How does a protein grip a surface where grease and charge lie side by side? The target is a metal-sensing transcriptional repressor from an unclassified Leptolyngbya, and its helices mix nonpolar side chains with acidic and basic ones. A binder has to cover the former without stranding the latter.

Target sequence: MKTPPTPHCPDHQRRLRAVVKRLVIELGHLEHSLADGLQDANIRAAATGLDTAIDCLNEHLANCRDRAAHRAA

The binder is a nanobody, numbered sequentially along its chain, and starts as: QVQLVETGGGLVQAGGSLRLSCAASGNILTIYVMGWFRQAPGKQRELVAAITLLGKTKYADSVKGRFTISRDNTKGSVYLQMNSLKPEDTAVYYCAADNARGGYDDYDYWGRGTQVTVSS

All structures and binding changes here come from a structure prediction model, not from experiment. Substitutions are always in the binder. Each variant is built on and compared with the reference, the best design so far, and is carried forward only if it improves on it.

## Variant 1

Problem: Is predicted binding up, down or flat after L29N/L54F?

Solution: Down. CDR1 trades a leucine for a polar amide, and CDR2 trades one for an aromatic ring. Neither the start nor the variant docks convincingly, so contacts cannot explain the drop.

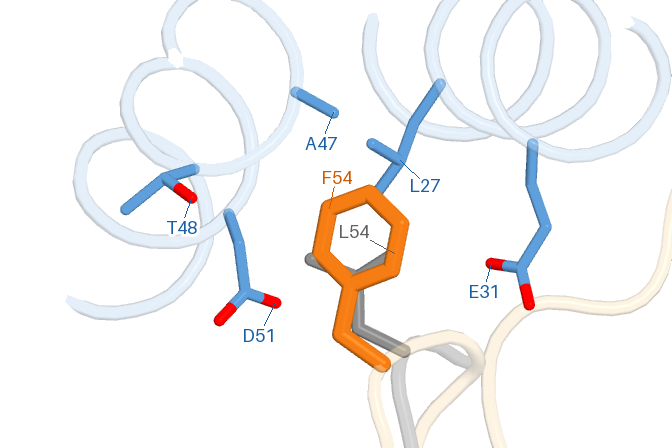
L54F near target Leu27, Glu31 and Asp51, with the old side chain gray, the new one orange and target residues blue. Each close-up shows one of several predicted models, with close polar atoms joined by dashes; a bond that most other predictions lack is treated as absent in the text.

## Variant 2

Problem: Is Y32H predicted to disrupt association with the target?

Solution: Yes. Histidine gives CDR1 a smaller, more polar ring, but without a reliable pose the cause is unclear.

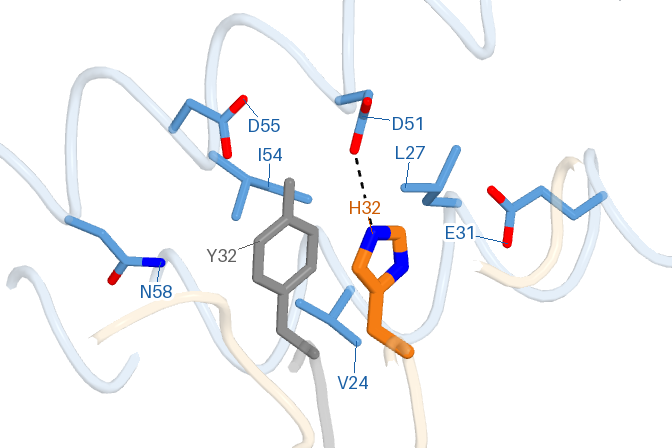
Y32H with target Val24, Asp51 and Ile54.

## Variant 3

Problem: What is the expected effect of Y32N/G102Y on binding?

Solution: Essentially none. CDR1 loses a ring and CDR3 gains one, and the binder's placement remains uncertain.

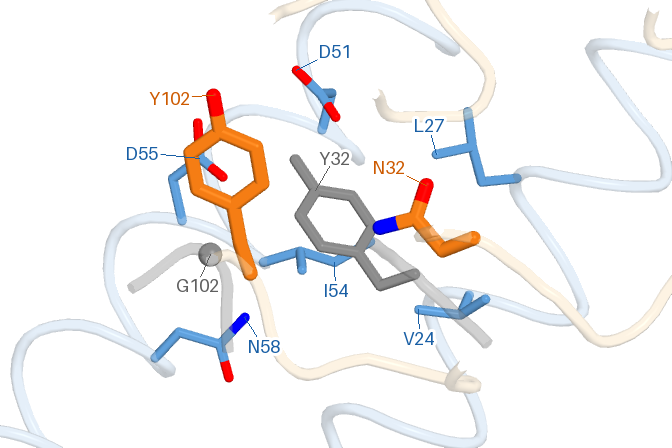
Y32N/G102Y with target Val24, Asp51 and Asn58.

## Variant 4

Problem: Up, down or flat for modelled binding after L29R/T52R?

Solution: Up, and this becomes the reference. A credible pose appears, with Arg52 in CDR2 forming salt bridges to target Asp51 and Asp55. Arg29 in CDR1 finds no consistent partner. The acidic pair plausibly anchors the binder, although neither substitution is tested alone.

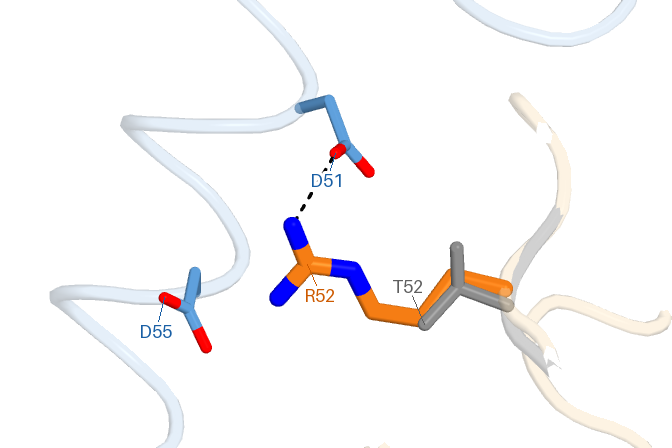
T52R with target Asp51 and Asp55.

## Variant 5

Problem: Does L53H/A100N disrupt the modelled association?

Solution: Yes. In the reference, Leu53 in CDR2 rests on target Leu27, while Ala100 in CDR3 touches target Val20 and makes a backbone hydrogen bond to Asn58. The variant has no dependable pose, perhaps because both nonpolar contacts turn polar.

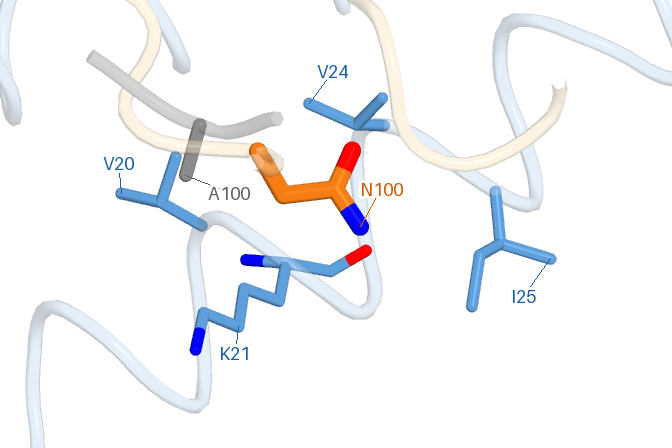
A100N, laid onto the earlier pose, with target Val20, Lys21 and Val24.

## Variant 6

Problem: How is Y32G/L54Y expected to affect binding?

Solution: It should diminish it sharply. Binder Tyr32 covered target Val24 and Ile54 and hydrogen-bonded to Asp51, while binder Leu54 nestled among target Leu27, Glu31, Ala47 and Asp51. Glycine strips one side chain, tyrosine enlarges the other, and the pose becomes unreliable.

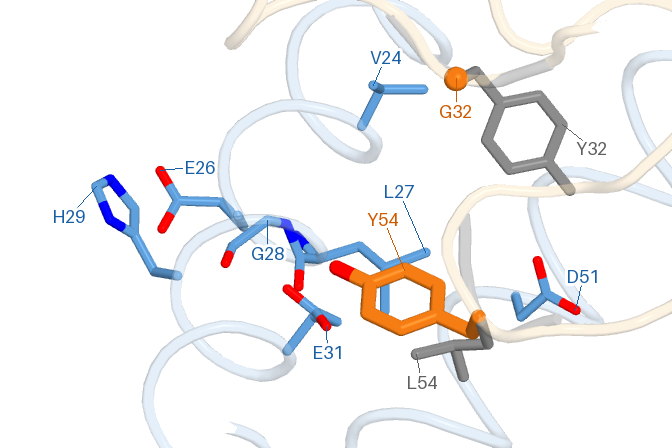
Y32G/L54Y, laid onto the earlier pose, with target Val24, Leu27, Glu31 and Asp51.

## Variant 7

Problem: Does predicted binding go up, down or stay flat with L54R/A100E?

Solution: Down, with no clear docking. Arginine might seem suited to target Glu31 and Asp51, but the leucine it replaces also touches nonpolar Leu27 and Ala47. Glutamate meanwhile brings charge to the contact with target Val20. Either could be responsible.

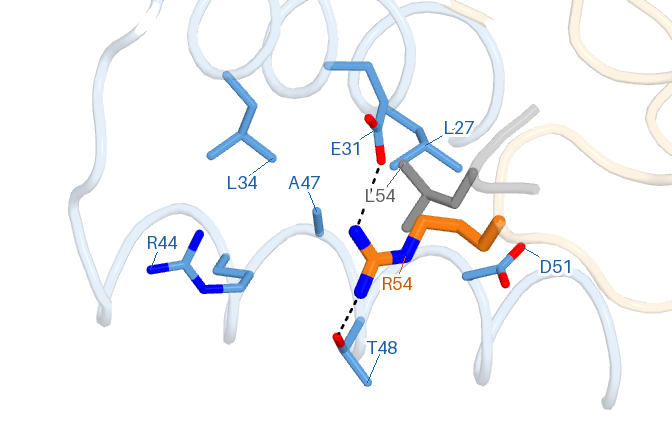
L54R with target Leu27, Glu31, Ala47 and Asp51.

## Variant 8

Problem: Would T30D/Y32D disrupt association in the model?

Solution: Yes, severely, leaving no trustworthy pose. In CDR1, Thr30 lay against target Ile25 and Tyr32 against Val24 and Ile54. Aspartates cover such surfaces poorly, and the second may also repel target Asp51.

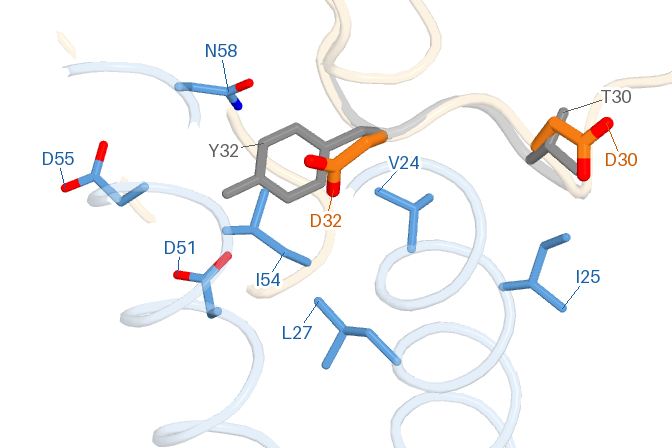
T30D/Y32D, laid onto the earlier pose, with target Val24, Ile25, Asp51 and Ile54.

## Variant 9

Problem: What should we expect of binding with Y32G/L53F?

Solution: About the same, though the binder shifts. Gly32 only grazes target Glu31, and Phe53 lies on Glu31, Leu34 and Ala35, where leucine had met Leu27. Binder Thr30 and Leu54 lose packing, while binder Arg29 and Lys56 gain salt bridges to target Asp36 and Asp55, respectively. The new arrangement apparently offsets the missing tyrosine.

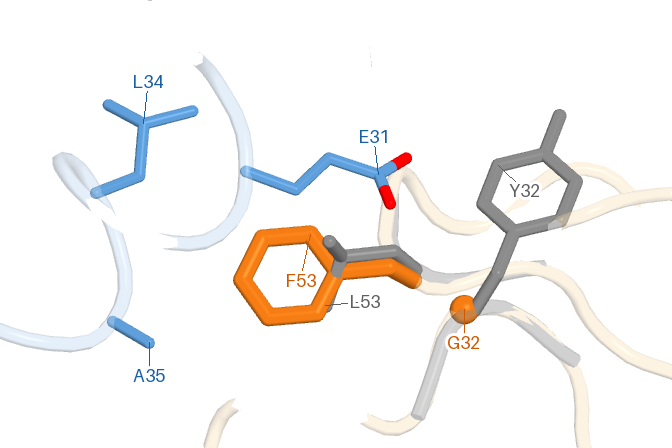
Y32G/L53F, with the old binder laid onto the new pose, beside target Glu31, Leu34 and Ala35.

## Variant 10

Problem: After L53E, is computed binding up, down or flat?

Solution: Far down, and the pose is no longer credible. A carboxylate replaces the leucine that covered target Leu27, near acidic Glu31. Lost nonpolar contact and charge repulsion probably both contribute.

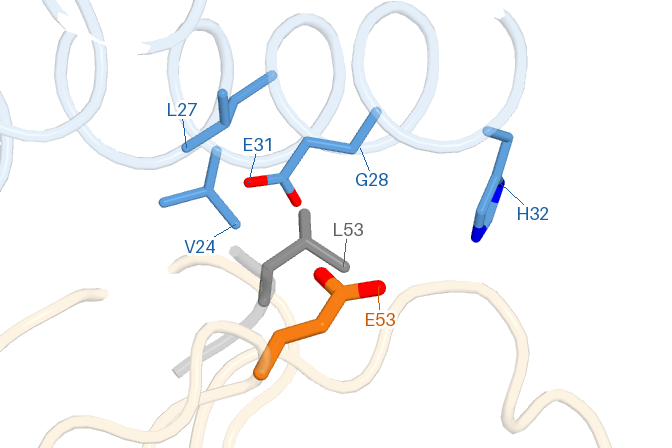
L53E with target Leu27, Gly28 and Glu31.

## Variant 11

Problem: Is L54Y expected to disrupt association?

Solution: Yes, badly. This substitution alone is enough to unsettle the pose, so it could account for variant 6. The space among target Leu27, Glu31, Ala47 and Asp51 seems to fit leucine better than a bulky ring.

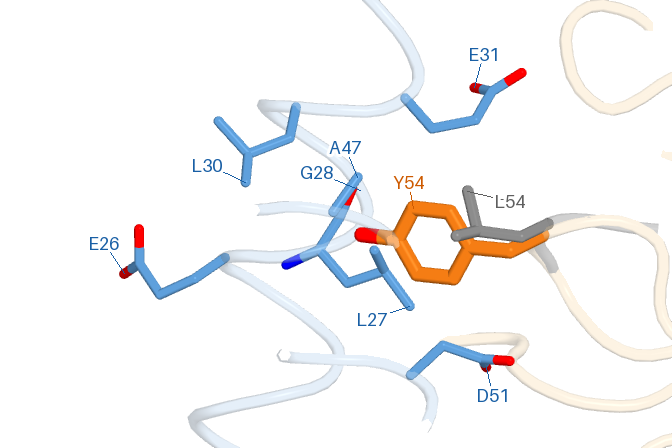
L54Y, laid onto the earlier pose, with target Leu27, Glu31, Ala47 and Asp51.

## Variant 12

Problem: What effect on binding is predicted for A100M/G102R?

Solution: Hardly any. Met100 packs against target Asn58 and Leu61, replacing alanine's Val20 contact and backbone hydrogen bond. Where Gly102 brushed target Asn58, arginine now approaches the like charge of target Arg65. A gain and a penalty may cancel.

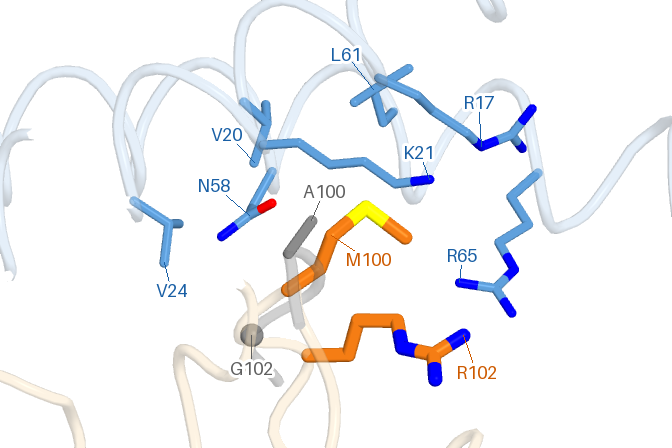
A100M/G102R with target Val20, Asn58, Leu61 and Arg65.

## Variant 13

Problem: Up, down or flat: predicted binding after R52S/K56E?

Solution: Steeply down, with no secure pose. Serine cannot make Arg52's salt bridges to target Asp51 and Asp55. Lys56, also in CDR2, had no regular contact, but glutamate there adds negative charge near the same acids.

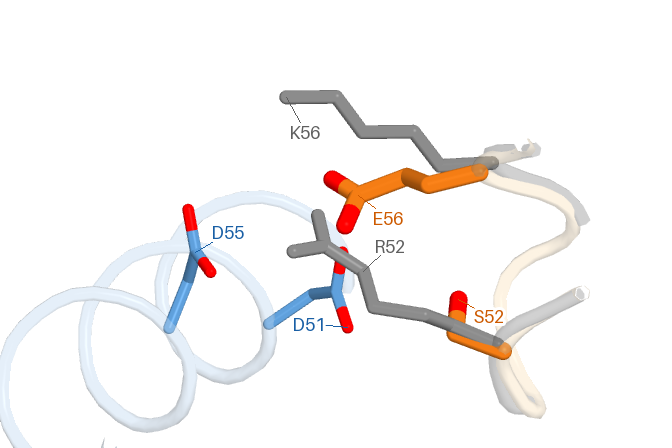
R52S/K56E, laid onto the earlier pose, with target Asp51 and Asp55.

## Variant 14

Problem: Does the model have K56R/R101G disrupting association?

Solution: No, association is promoted, and this is the new reference. Arg101 in CDR3 sat close to target Arg65, whereas Gly101 makes backbone hydrogen bonds to Asn58 and Arg65. Arg56 lightly touches target Asp51 and Asp55. Relieved repulsion is a likely contributor, though the two effects are not separated.

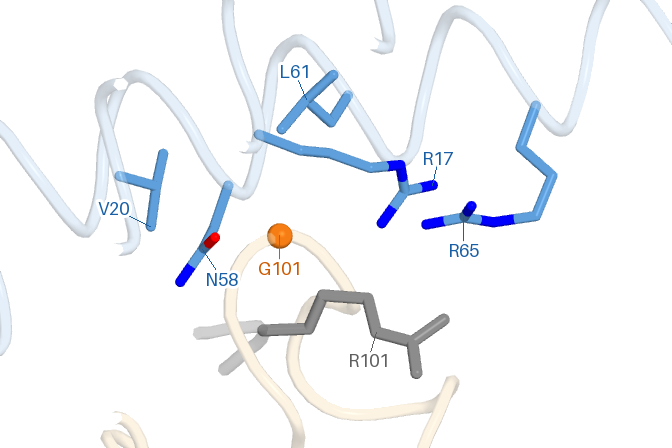
R101G with target Asn58, Leu61 and Arg65.

## Variant 15

Problem: What is Y32R expected to do to binding?

Solution: Diminish it greatly, leaving the pose in doubt. Tyr32 packed against target Val24, Asp51 and Ile54 and hydrogen-bonded to Asp51's side chain and backbone. Arginine complements the acid, but presumably cannot replace the ring's fit in this pose.

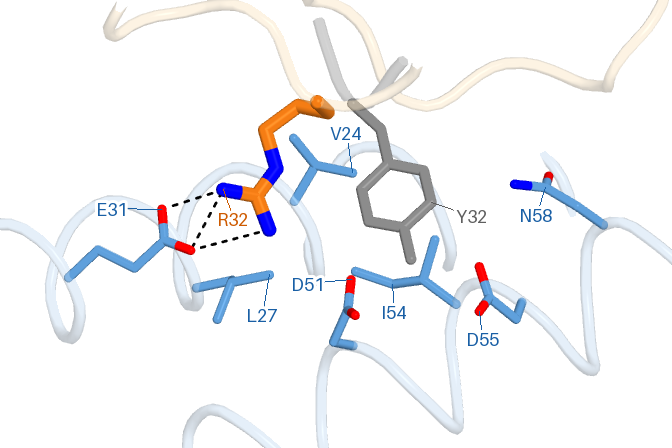
Y32R with target Val24, Asp51 and Ile54.

## Variant 16

Problem: Is modelled binding up, down or flat with R52Y/L54A?

Solution: Far down. Tyr52 loses the salt bridges and finds no lasting contact. Ala54 keeps target Asp51 but falls short of Leu27, Glu31 and Ala47. Framework Asn73 also loses its packing on target Glu31, and binder Ala100 swaps target Lys21 for a backbone hydrogen bond to Asn58. Either substitution could drive the decline.

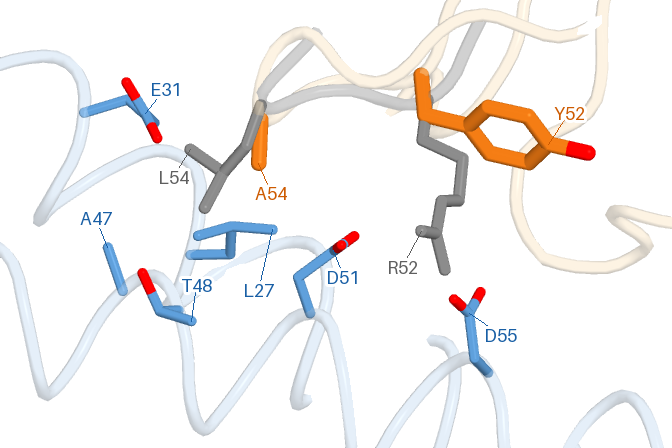
R52Y/L54A with target Leu27, Glu31, Asp51 and Asp55.

## Variant 17

Problem: Is association predicted to be disrupted by D98P?

Solution: No, it is promoted, and the substitution is kept. Neither residue at this CDR3 position consistently touches the target. Elsewhere, binder Arg29 gains a salt bridge to target Glu31 and packs against Gly28 and His32, while binder Thr30 leaves target Ile25. Proline may act indirectly by restricting the loop's shape.

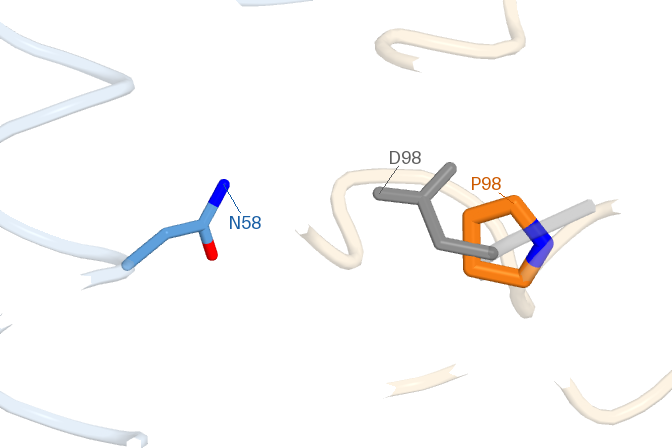
D98P with target Asn58.

## What this target wants

The best design is variant 17, carrying L29R/T52R/K56R/D98P/R101G. Its modelled interface is confident, and its predicted binding is far better than the start's.

Final sequence: QVQLVETGGGLVQAGGSLRLSCAASGNIRTIYVMGWFRQAPGKQRELVAAIRLLGRTKYADSVKGRFTISRDNTKGSVYLQMNSLKPEDTAVYYCAAPNAGGGYDDYDYWGRGTQVTVSS

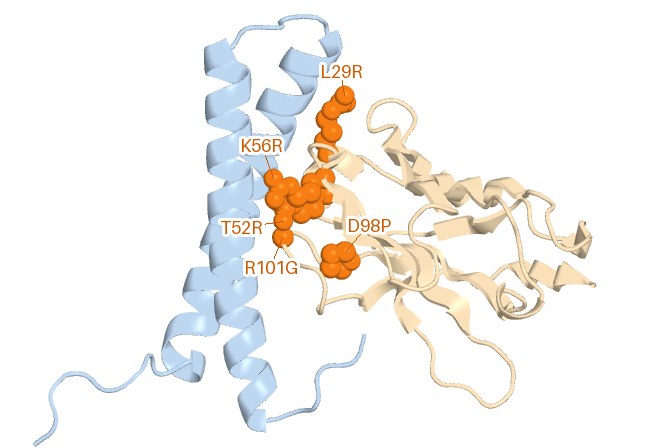
The final complex, with the target pale blue, the binder pale orange and side chains that differ from the start as orange spheres.

The predictions favor arginines facing the target's acids: binder Arg52 at Asp51 and Asp55, and binder Arg29 at Glu31. They favor leucines at binder positions 53 and 54 over target Leu27, and tyrosine at 32 to cover target Val24 and Ile54 while hydrogen-bonding to Asp51. At the edges, binder Asn73 hydrogen-bonds to target Glu31, binder Ala100 rests on target Lys21, and binder Asp106 pairs with target Arg65. In CDR3, proline at 98 is favored, as is glycine at 101, tested only alongside Arg56.

The predictions argue against acidic side chains in the binder's CDR1 and CDR2 contacts, replacing Arg52, resizing Leu54 or putting arginine at 32. More tentatively, they suggest keeping positive charge away from target Arg65.